A Minibinder for a Nocardiaceae DUF448 Protein

The target was a DUF448 domain-containing protein from the bacterial family Nocardiaceae. Its binding site, assembled from strand, loop and helix residues, was rich in arginine, whose side chain offers both a positively charged tip for salt bridges and a hydrocarbon stem for nonpolar packing.

Target sequence: MAAVEWTQAQRESSASLRAARVKSRSEPMRTCIGCRERELTVELLRIVAQETVVVPDPRHRLPGRGAWLHPASSCLSQAVRRRAFGRALRVSGHLDISALEHYVENRHEHS

Starting sequence of the 65-residue binder: PPPTIEEAMEMAIAQGLKLNDDVEGALQIFDLVIDDHGVDTGSPASLSRAERRFRRLYKARKAAQ

Predicted starting complex, target first:
């Protein structure tokens, strides 16, 4: 009885604690530049400017200043309307967001 | 009138500490405050200096928490 309960409770508790610790240590919070809601970085797409092109950085590996966006067309549209990309990425002039648009469209939510 | 860049810095530091954000999260808050309040950042060099100062101040204040 105790061994069975220990195994189940230990497994559930250990998994929950590891998930919380990993999340707390490695996944900070950022604000989506589109909708302006705070979110864990695992829920957001990092984007960077390479010259005048905004590129998606889903693995958070590209160097330079980054910004954060929900990978959803509504948040992309809001960021365009706010003209958020240039300010957030420290790029003046025209920015080509076509790669980002294609990335978000390919991740379109079905429901 | 819009806040000065120093006032925006203090606003963002306070909010970052309240949220317990890391330095990069607090710097994003600083960017958002600048944007929302129309803060005059001067030259690109002036803004870069302000960002370096922000990182220093935030790290120091977070360590003192």
């Amino acid at each position: 009885m105790a061994a069975v309960e220990w195994t189940q409770a230990q497994r559930e508790s250990s998994a929950s604690l590891r998930a919380a610790r990993v999340k707390s240590r490695s996944e900070p919070m950022r604000t989506c530049i589109g909708c302006r809601e705070r979110e864990l970085t695992v829920e957001l797409l990092r984007i960077v400017a390479q010259e005048t092109v905004v590129v998606p950085d889903p693995r958070h590996r590209l160097p330079g200043r980054g910004a954060w966006l929900h990978p959803a067309s509504s948040c992309l549209s809001q960021a365009v309307r706010r003209r958020a990309f240039g300010r957030a990425l420290r790029v003046s002039g025209h920015l080509d967001i076509s790669a980002l648009e294609h990335y978000v469209e390919n991740r379109h939510e079905h429901s | 009138p819009p806040p000065t860049i120093e006032e925006a810095m203090e606003m963002a530091i306070a909010q970052g500490l309240k949220l317990n954000d890391d330095v990069e999260g607090a710097l994003q808050i600083f960017d958002l405050v600048i944007d929302d309040h129309g803060v005059d950042t001067g030259s690109p060099a002036s803004l870069s200096r302000a960002e370096r100062r922000f990182r220093r101040l935030y790290k120091a204040r977070k360590a003192a928490q």

The consequences of each substitution were estimated from how a predictive model rated the interface, so all structures and outcomes were computed rather than measured. Each design was made from, and compared with, the best sequence up to that point, called the template.

At the outset, the binder's first helix and the following loop met Arg38 and Arg30 of the target. The second helix ran across the site, touching the target's Arg30, Thr31, Arg36, Arg65, Arg87 and Arg90, while the third helix also met Arg65 and Arg90.

The first design, D21M/E51R, replaced the binder's loop residue Asp21, which formed a salt bridge with target Arg38, and Glu51 of the third helix, which paired with target Arg65 and Arg90. It was predicted to be strongly deleterious. The binder could no longer be placed with confidence, plausibly because acidic partners had been removed and a positive charge set among arginines.

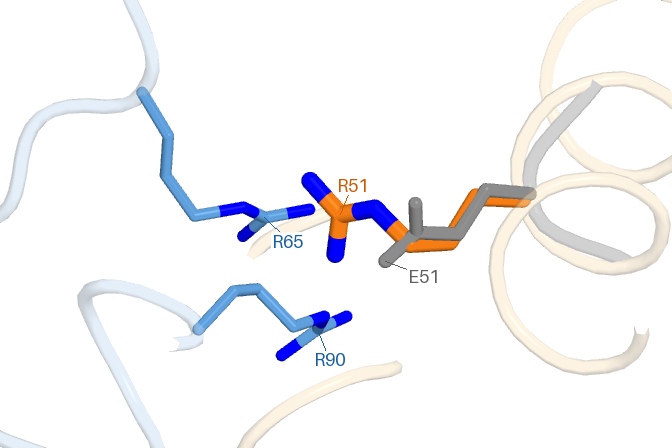
E51R overlaid on the template's pose, with the old side chain in gray, the new one in orange, and target residues Arg65 and Arg90 in blue. Each close-up shows one of several predicted models, with close polar atoms joined by dashes; the text follows the consensus of the predictions, so the two can differ.

L19S/I34V changed Leu19 of the binder's first helix, which rested against target Arg38, and Ile34 of the second, which only grazed target Arg87. The pair was computed to be unfavorable. Val34 kept the same marginal contact, but Ser19 scarcely reached Arg38. Lost nonpolar packing at position 19 was the likelier cause, although neither substitution was tested alone.

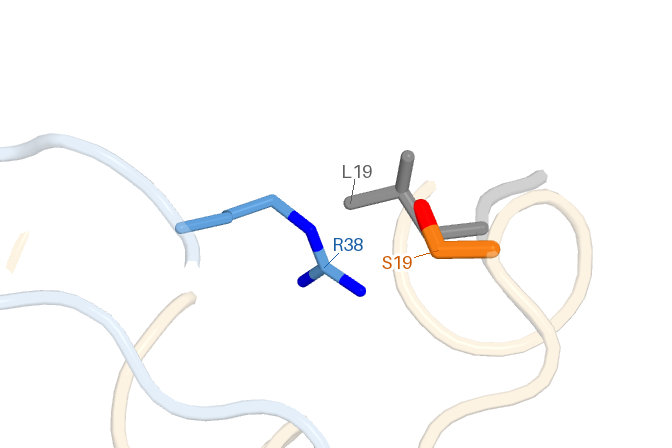
L19S beside the target's Arg38.

G25N/I29T altered the binder's second helix, where Gly25 brushed target Met29 and Arg30, and Ile29 brushed target Arg38. This design was predicted to be highly damaging, and no reliable binding arrangement emerged. Such faint contacts did not explain the result. Asparagine may have crowded a close approach, or threonine may have weakened the helix.

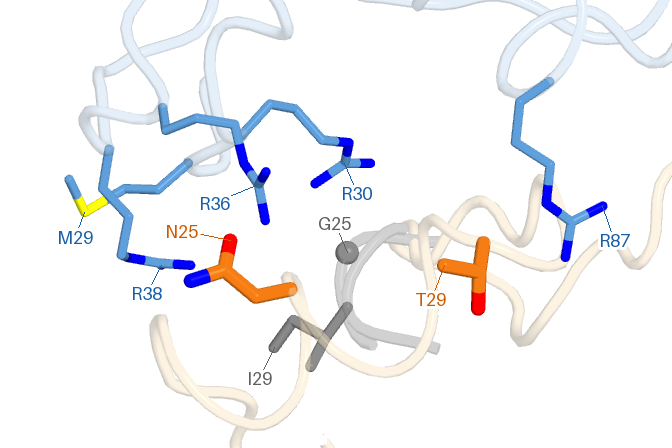
G25N/I29T overlaid on the template's pose, near target Met29, Arg30 and Arg38.

Further along that helix, L32Y/D35N replaced Leu32, which lay against the target's Thr31 and Arg36, and Asp35, which lay against its Arg87. The combination was computed to be very unfavorable and left the binder's position uncertain. The bulk of tyrosine, the loss of a negative charge, or both could have been responsible.

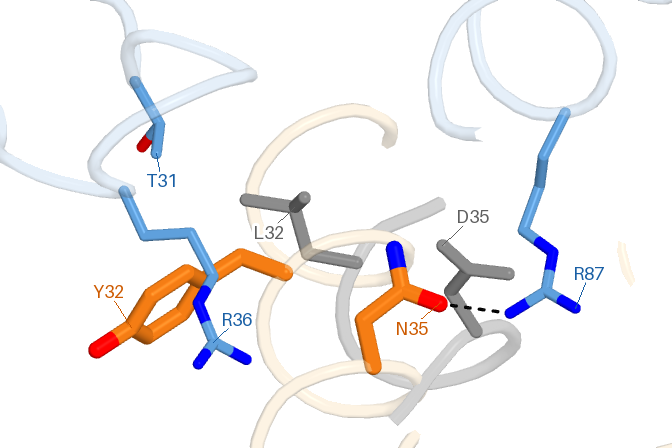
L32Y/D35N with target Thr31, Arg36 and Arg87.

D35E lengthened the binder's Asp35, the neighbor of target Arg87, by one methylene group. The substitution was predicted to be beneficial. Glu35 preserved the packing against Arg87 and formed salt bridges with both that residue and target Arg82. Since the charge was unchanged, the gain probably came from reach, with the longer side chain bringing its carboxylate to the arginine tips. This design became the template.

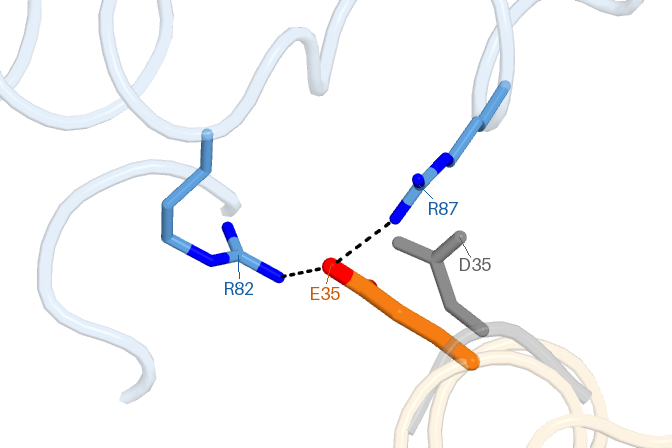
D35E with the target's Arg82 and Arg87.

E35Y/L47N exchanged that glutamate, with its links to target Arg82 and Arg87, and Leu47 of the binder's third helix, which leaned on target Arg90. The changes were predicted to be strongly deleterious. Tyr35 still touched Arg87 but could form no salt bridge. Asn47 stayed against Arg90 and hydrogen-bonded to it, yet the binder shifted and its Glu51 lost the salt bridge to that arginine. The new hydrogen bond was apparently poor compensation for the lost charge pairs.

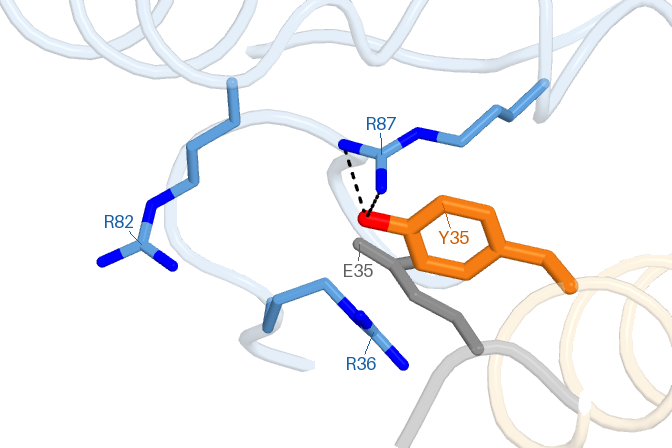
E35Y among target Arg36, Arg82 and Arg87.

L19I/Q28T changed the binder's Leu19, next to target Arg38, and Gln28 of the second helix, which fitted against target Arg30 and Thr31 and hydrogen-bonded to the Thr31 backbone. The design was computed to be highly unfavorable, with no dependable model of the complex. Threonine was probably too short to reach that backbone, though the altered branching at position 19 could also have contributed.

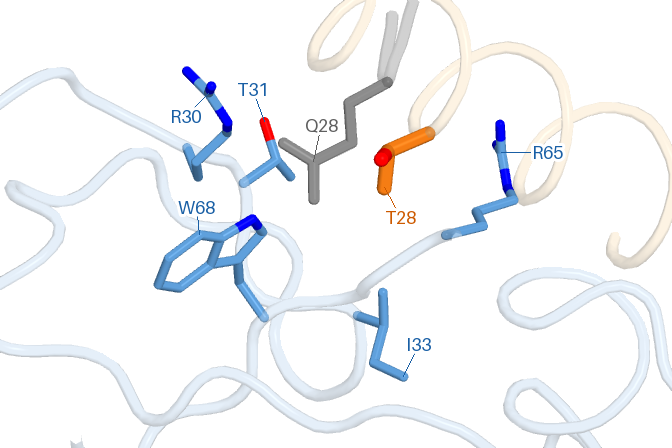
Q28T with nearby target residues, including Arg30, Thr31 and Trp68.

In E24Q/L32K, both substitutions fell in the binder's second helix, where Glu24 lightly touched target Arg30 and Leu32 contacted target Thr31. Together they were predicted to be severely damaging. Gln24 remained at the fringe of Arg30, while Lys32 lay against target Arg36, bringing like charges close. The binder's Glu35 gained a salt bridge to Arg36, but its Gln28 lost its packing against Thr31. Repulsion at position 32 was a reasonable explanation, with the lost charge at position 24 a possible addition.

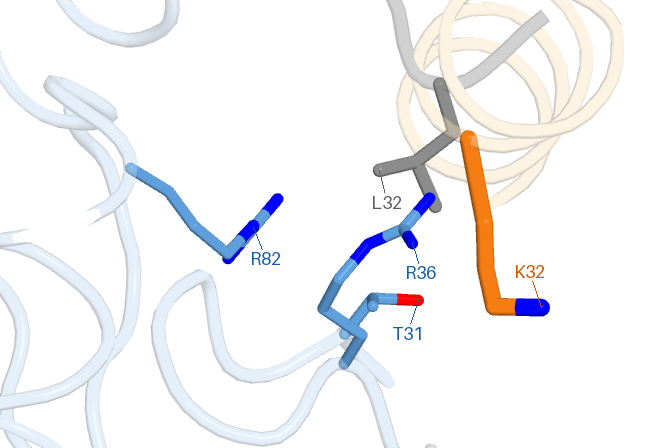
L32K with target Thr31, Arg36 and Arg82.

L32D/E51Q put an acid in place of the binder's Leu32, beside target Thr31, and an amide in place of Glu51, the partner of target Arg65 and Arg90. The result was computed to be very unfavorable, and the binder found no well-defined placement. Glutamine could not keep the salt bridges, and aspartate offered less nonpolar surface and helix stability than leucine. The net charge was unchanged, which suggested that the location of an acid mattered.

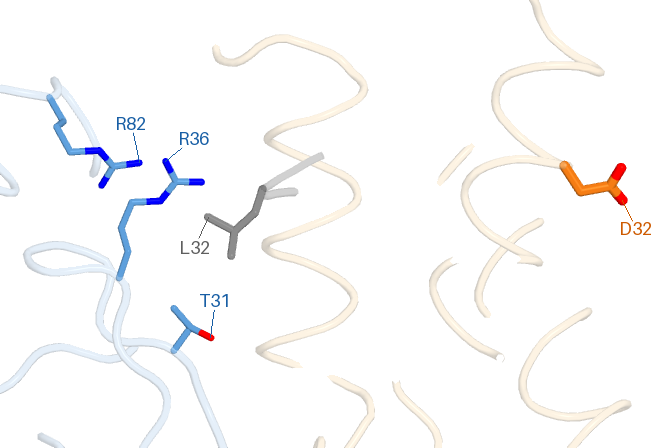
L32D overlaid on the template's pose, with target Thr31, Arg36 and Arg82.

Q28L/D31W replaced the binder's Gln28, hydrogen-bonded to the backbone of target Thr31, and Asp31, one helical turn away and paired with target Arg90. This design was predicted to be strongly deleterious. Its contacts could not be assigned reliably, but leucine has no side-chain hydrogen-bonding group and tryptophan is bulky and uncharged, so both polar interactions were presumably lost.

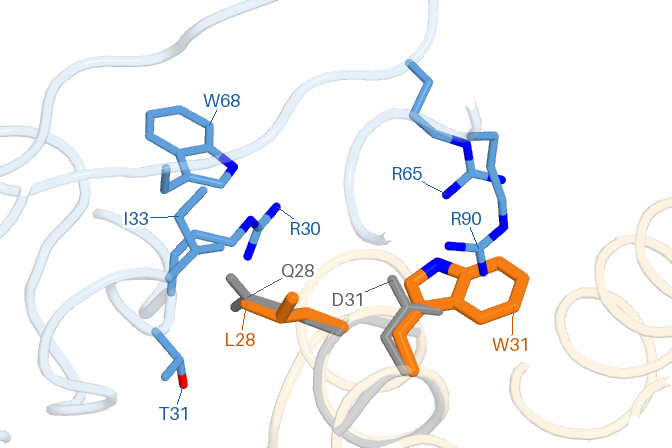
Q28L/D31W overlaid on the template's pose, near target Arg30, Thr31, Arg65 and Arg90.

E24W/L32K returned to the binder's Glu24, at the edge of target Arg30, and Leu32, against target Thr31. The pair was predicted to be highly damaging and gave no trustworthy arrangement. Lysine at position 32 had now fared poorly alongside different companions, consistent with repulsion from target Arg36, although both designs had also removed the charge of Glu24.

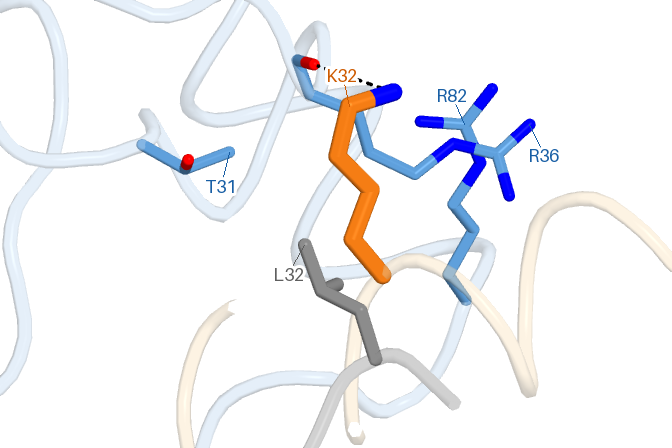
L32K of the E24W/L32K design, with target Thr31, Arg36 and Arg82.

Q28Y changed only the binder's Gln28, which sat against target Arg30 and Thr31 and bonded to the latter's backbone. On its own, it was computed to be strongly unfavorable, and the binding mode became uncertain. A rigid aromatic ring probably could neither fit the space occupied by glutamine nor present its hydroxyl at the same spot.

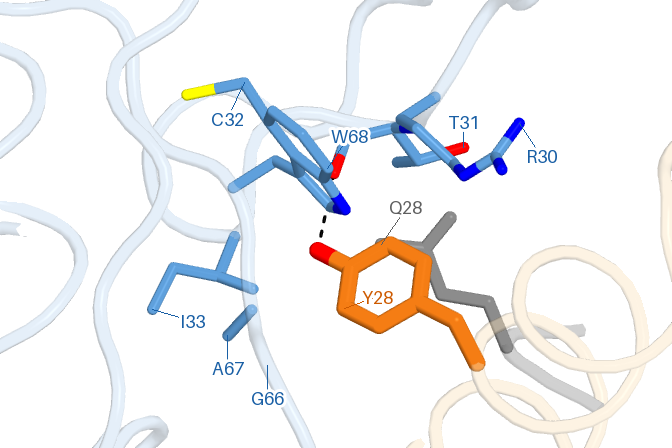
Q28Y with surrounding target residues, including Arg30, Thr31, Ile33 and Trp68.

Q28K placed a flexible, positive side chain at the same contact with target Arg30 and Thr31. It was predicted to be severely damaging, again without a credible placement. Repulsion from Arg30 may have played a part, but the explanation that best covered threonine, leucine, tyrosine and lysine was that none reproduced the shape and hydrogen-bonding geometry of glutamine.

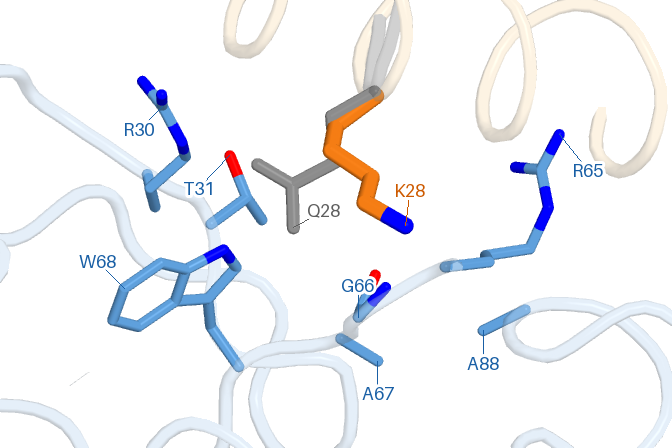
Q28K overlaid on the template's pose, near target Arg30, Thr31, Arg65 and Trp68.

E24K/E51D reversed the charge of the binder's Glu24, which skimmed target Arg30, and shortened Glu51, which bridged target Arg65 and Arg90. The design was predicted to be highly deleterious, and its interface could not be modelled with confidence. Lys24 may have been repelled by Arg30, while Asp51 may have fallen short of its partners. The two effects could not be separated.

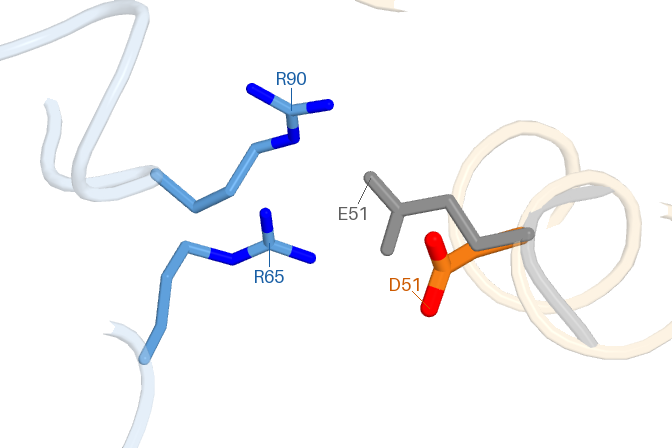
E51D overlaid on the template's pose, with target Arg65 and Arg90.

L27E/P44M altered Leu27 in the binder's second helix and Pro44 in its third, neither of which had a consistent contact with the target. The combination was predicted to be advantageous. Met44 settled against target Arg90, and Glu27 just reached target Arg65. The binder also shifted, and its Glu24 now packed against target Arg30, formed a salt bridge with it and hydrogen-bonded to target Trp68. Added packing, extra negative charge and the adjusted fit could all have helped, so neither substitution could be credited alone. Both joined D35E in the template.

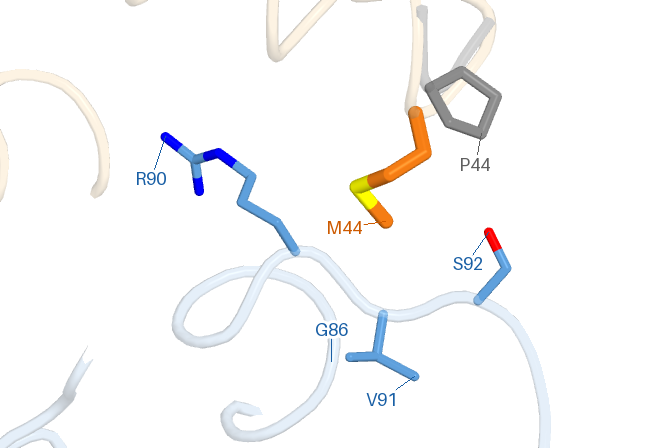
P44M with target Gly86, Arg90, Val91 and Ser92, the earlier binder overlaid on the new pose.

D31E/D36M changed Asp31 and Asp36 of the binder's second helix, the former then paired with target Arg65 and Arg90 and the latter with target Arg36. This design was computed to be very unfavorable, and no settled complex was obtained. Methionine could not maintain a salt bridge, and glutamate may have overshot a position where aspartate already reached its partners.

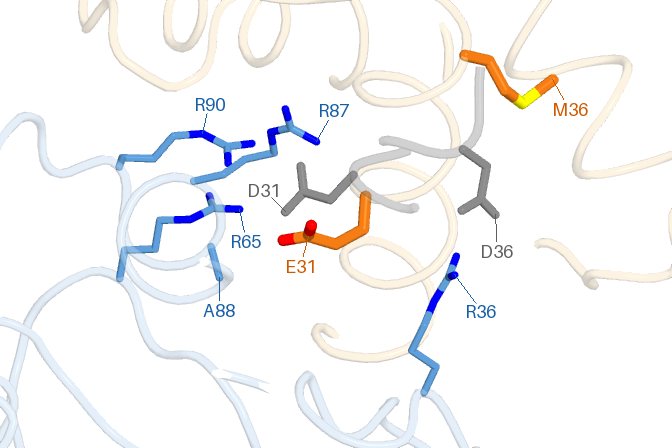
D31E/D36M overlaid on the template's pose, near target Arg36, Arg65 and Arg90.

M9I/S48R replaced Met9 in the binder's first helix, which had no persistent target contact, and Ser48 in its third, which grazed target Arg90. The pair was predicted to be beneficial. Ile9 likewise stayed out of the interface, whereas the binder's new Arg48 hydrogen-bonded to the backbone of Arg90. That bond was the likelier source of the gain, since a long side chain donating to a backbone carbonyl need not approach the target's charged tip, although an effect of Ile9 on the fold was not excluded. Both substitutions were kept.

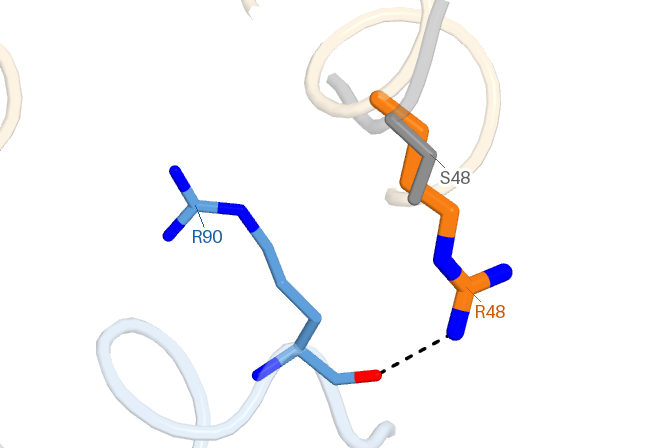
S48R beside the target's Arg90.

The best design overall was therefore M9I/L27E/D35E/P44M/S48R, which was computed to be far more favorable than the starting binder and had a confidently predicted interface. In this complex, the binder's Glu27 formed a salt bridge with target Arg65, Glu35 retained its bridge to target Arg82, and Met44 lay against target Arg90 and Val91.

Final binder sequence: PPPTIEEAIEMAIAQGLKLNDDVEGAEQIFDLVIEDHGVDTGSMASLRRAERRFRRLYKARKAAQ

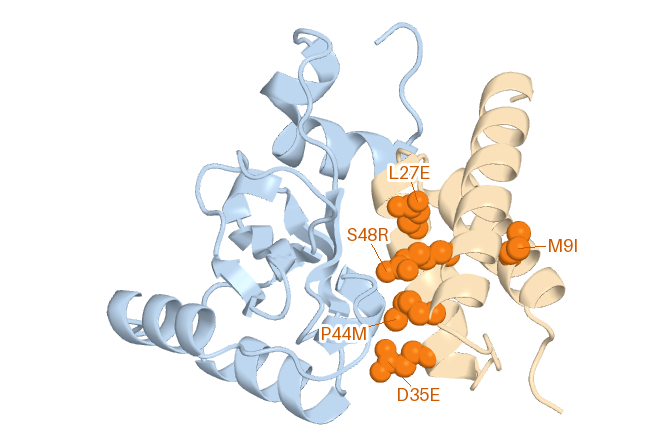
The whole final complex, with the target in pale blue, the binder in pale orange, and side chains that differ from the start as orange spheres.

For this target, the predictions favored a binder that met the arginines with well-placed acids: Asp21 for target Arg38, Asp22 and Glu24 for Arg30, Glu27 and Glu51 for Arg65, Asp31 and Glu51 for Arg90, Glu35 for Arg82, and Asp36 for Arg36. Single substitutions gave the firmest evidence, favoring glutamate over aspartate at binder position 35 and glutamine at position 28, where it bonded to the target's backbone. Around these polar contacts, the preferred binder used the nonpolar Leu19, Leu32, Met44 and Leu47 to pack against arginines, and Arg48 to reach the backbone of target Arg90.

The predictions argued against replacing the binder's Gln28. Less certainly, because the substitutions came in pairs, they also disfavored removing or reversing the interface acids, placing charged or aromatic residues at position 32, and exchanging the packing leucines for small polar residues. The only added positive charge that they favored had a backbone partner on the target.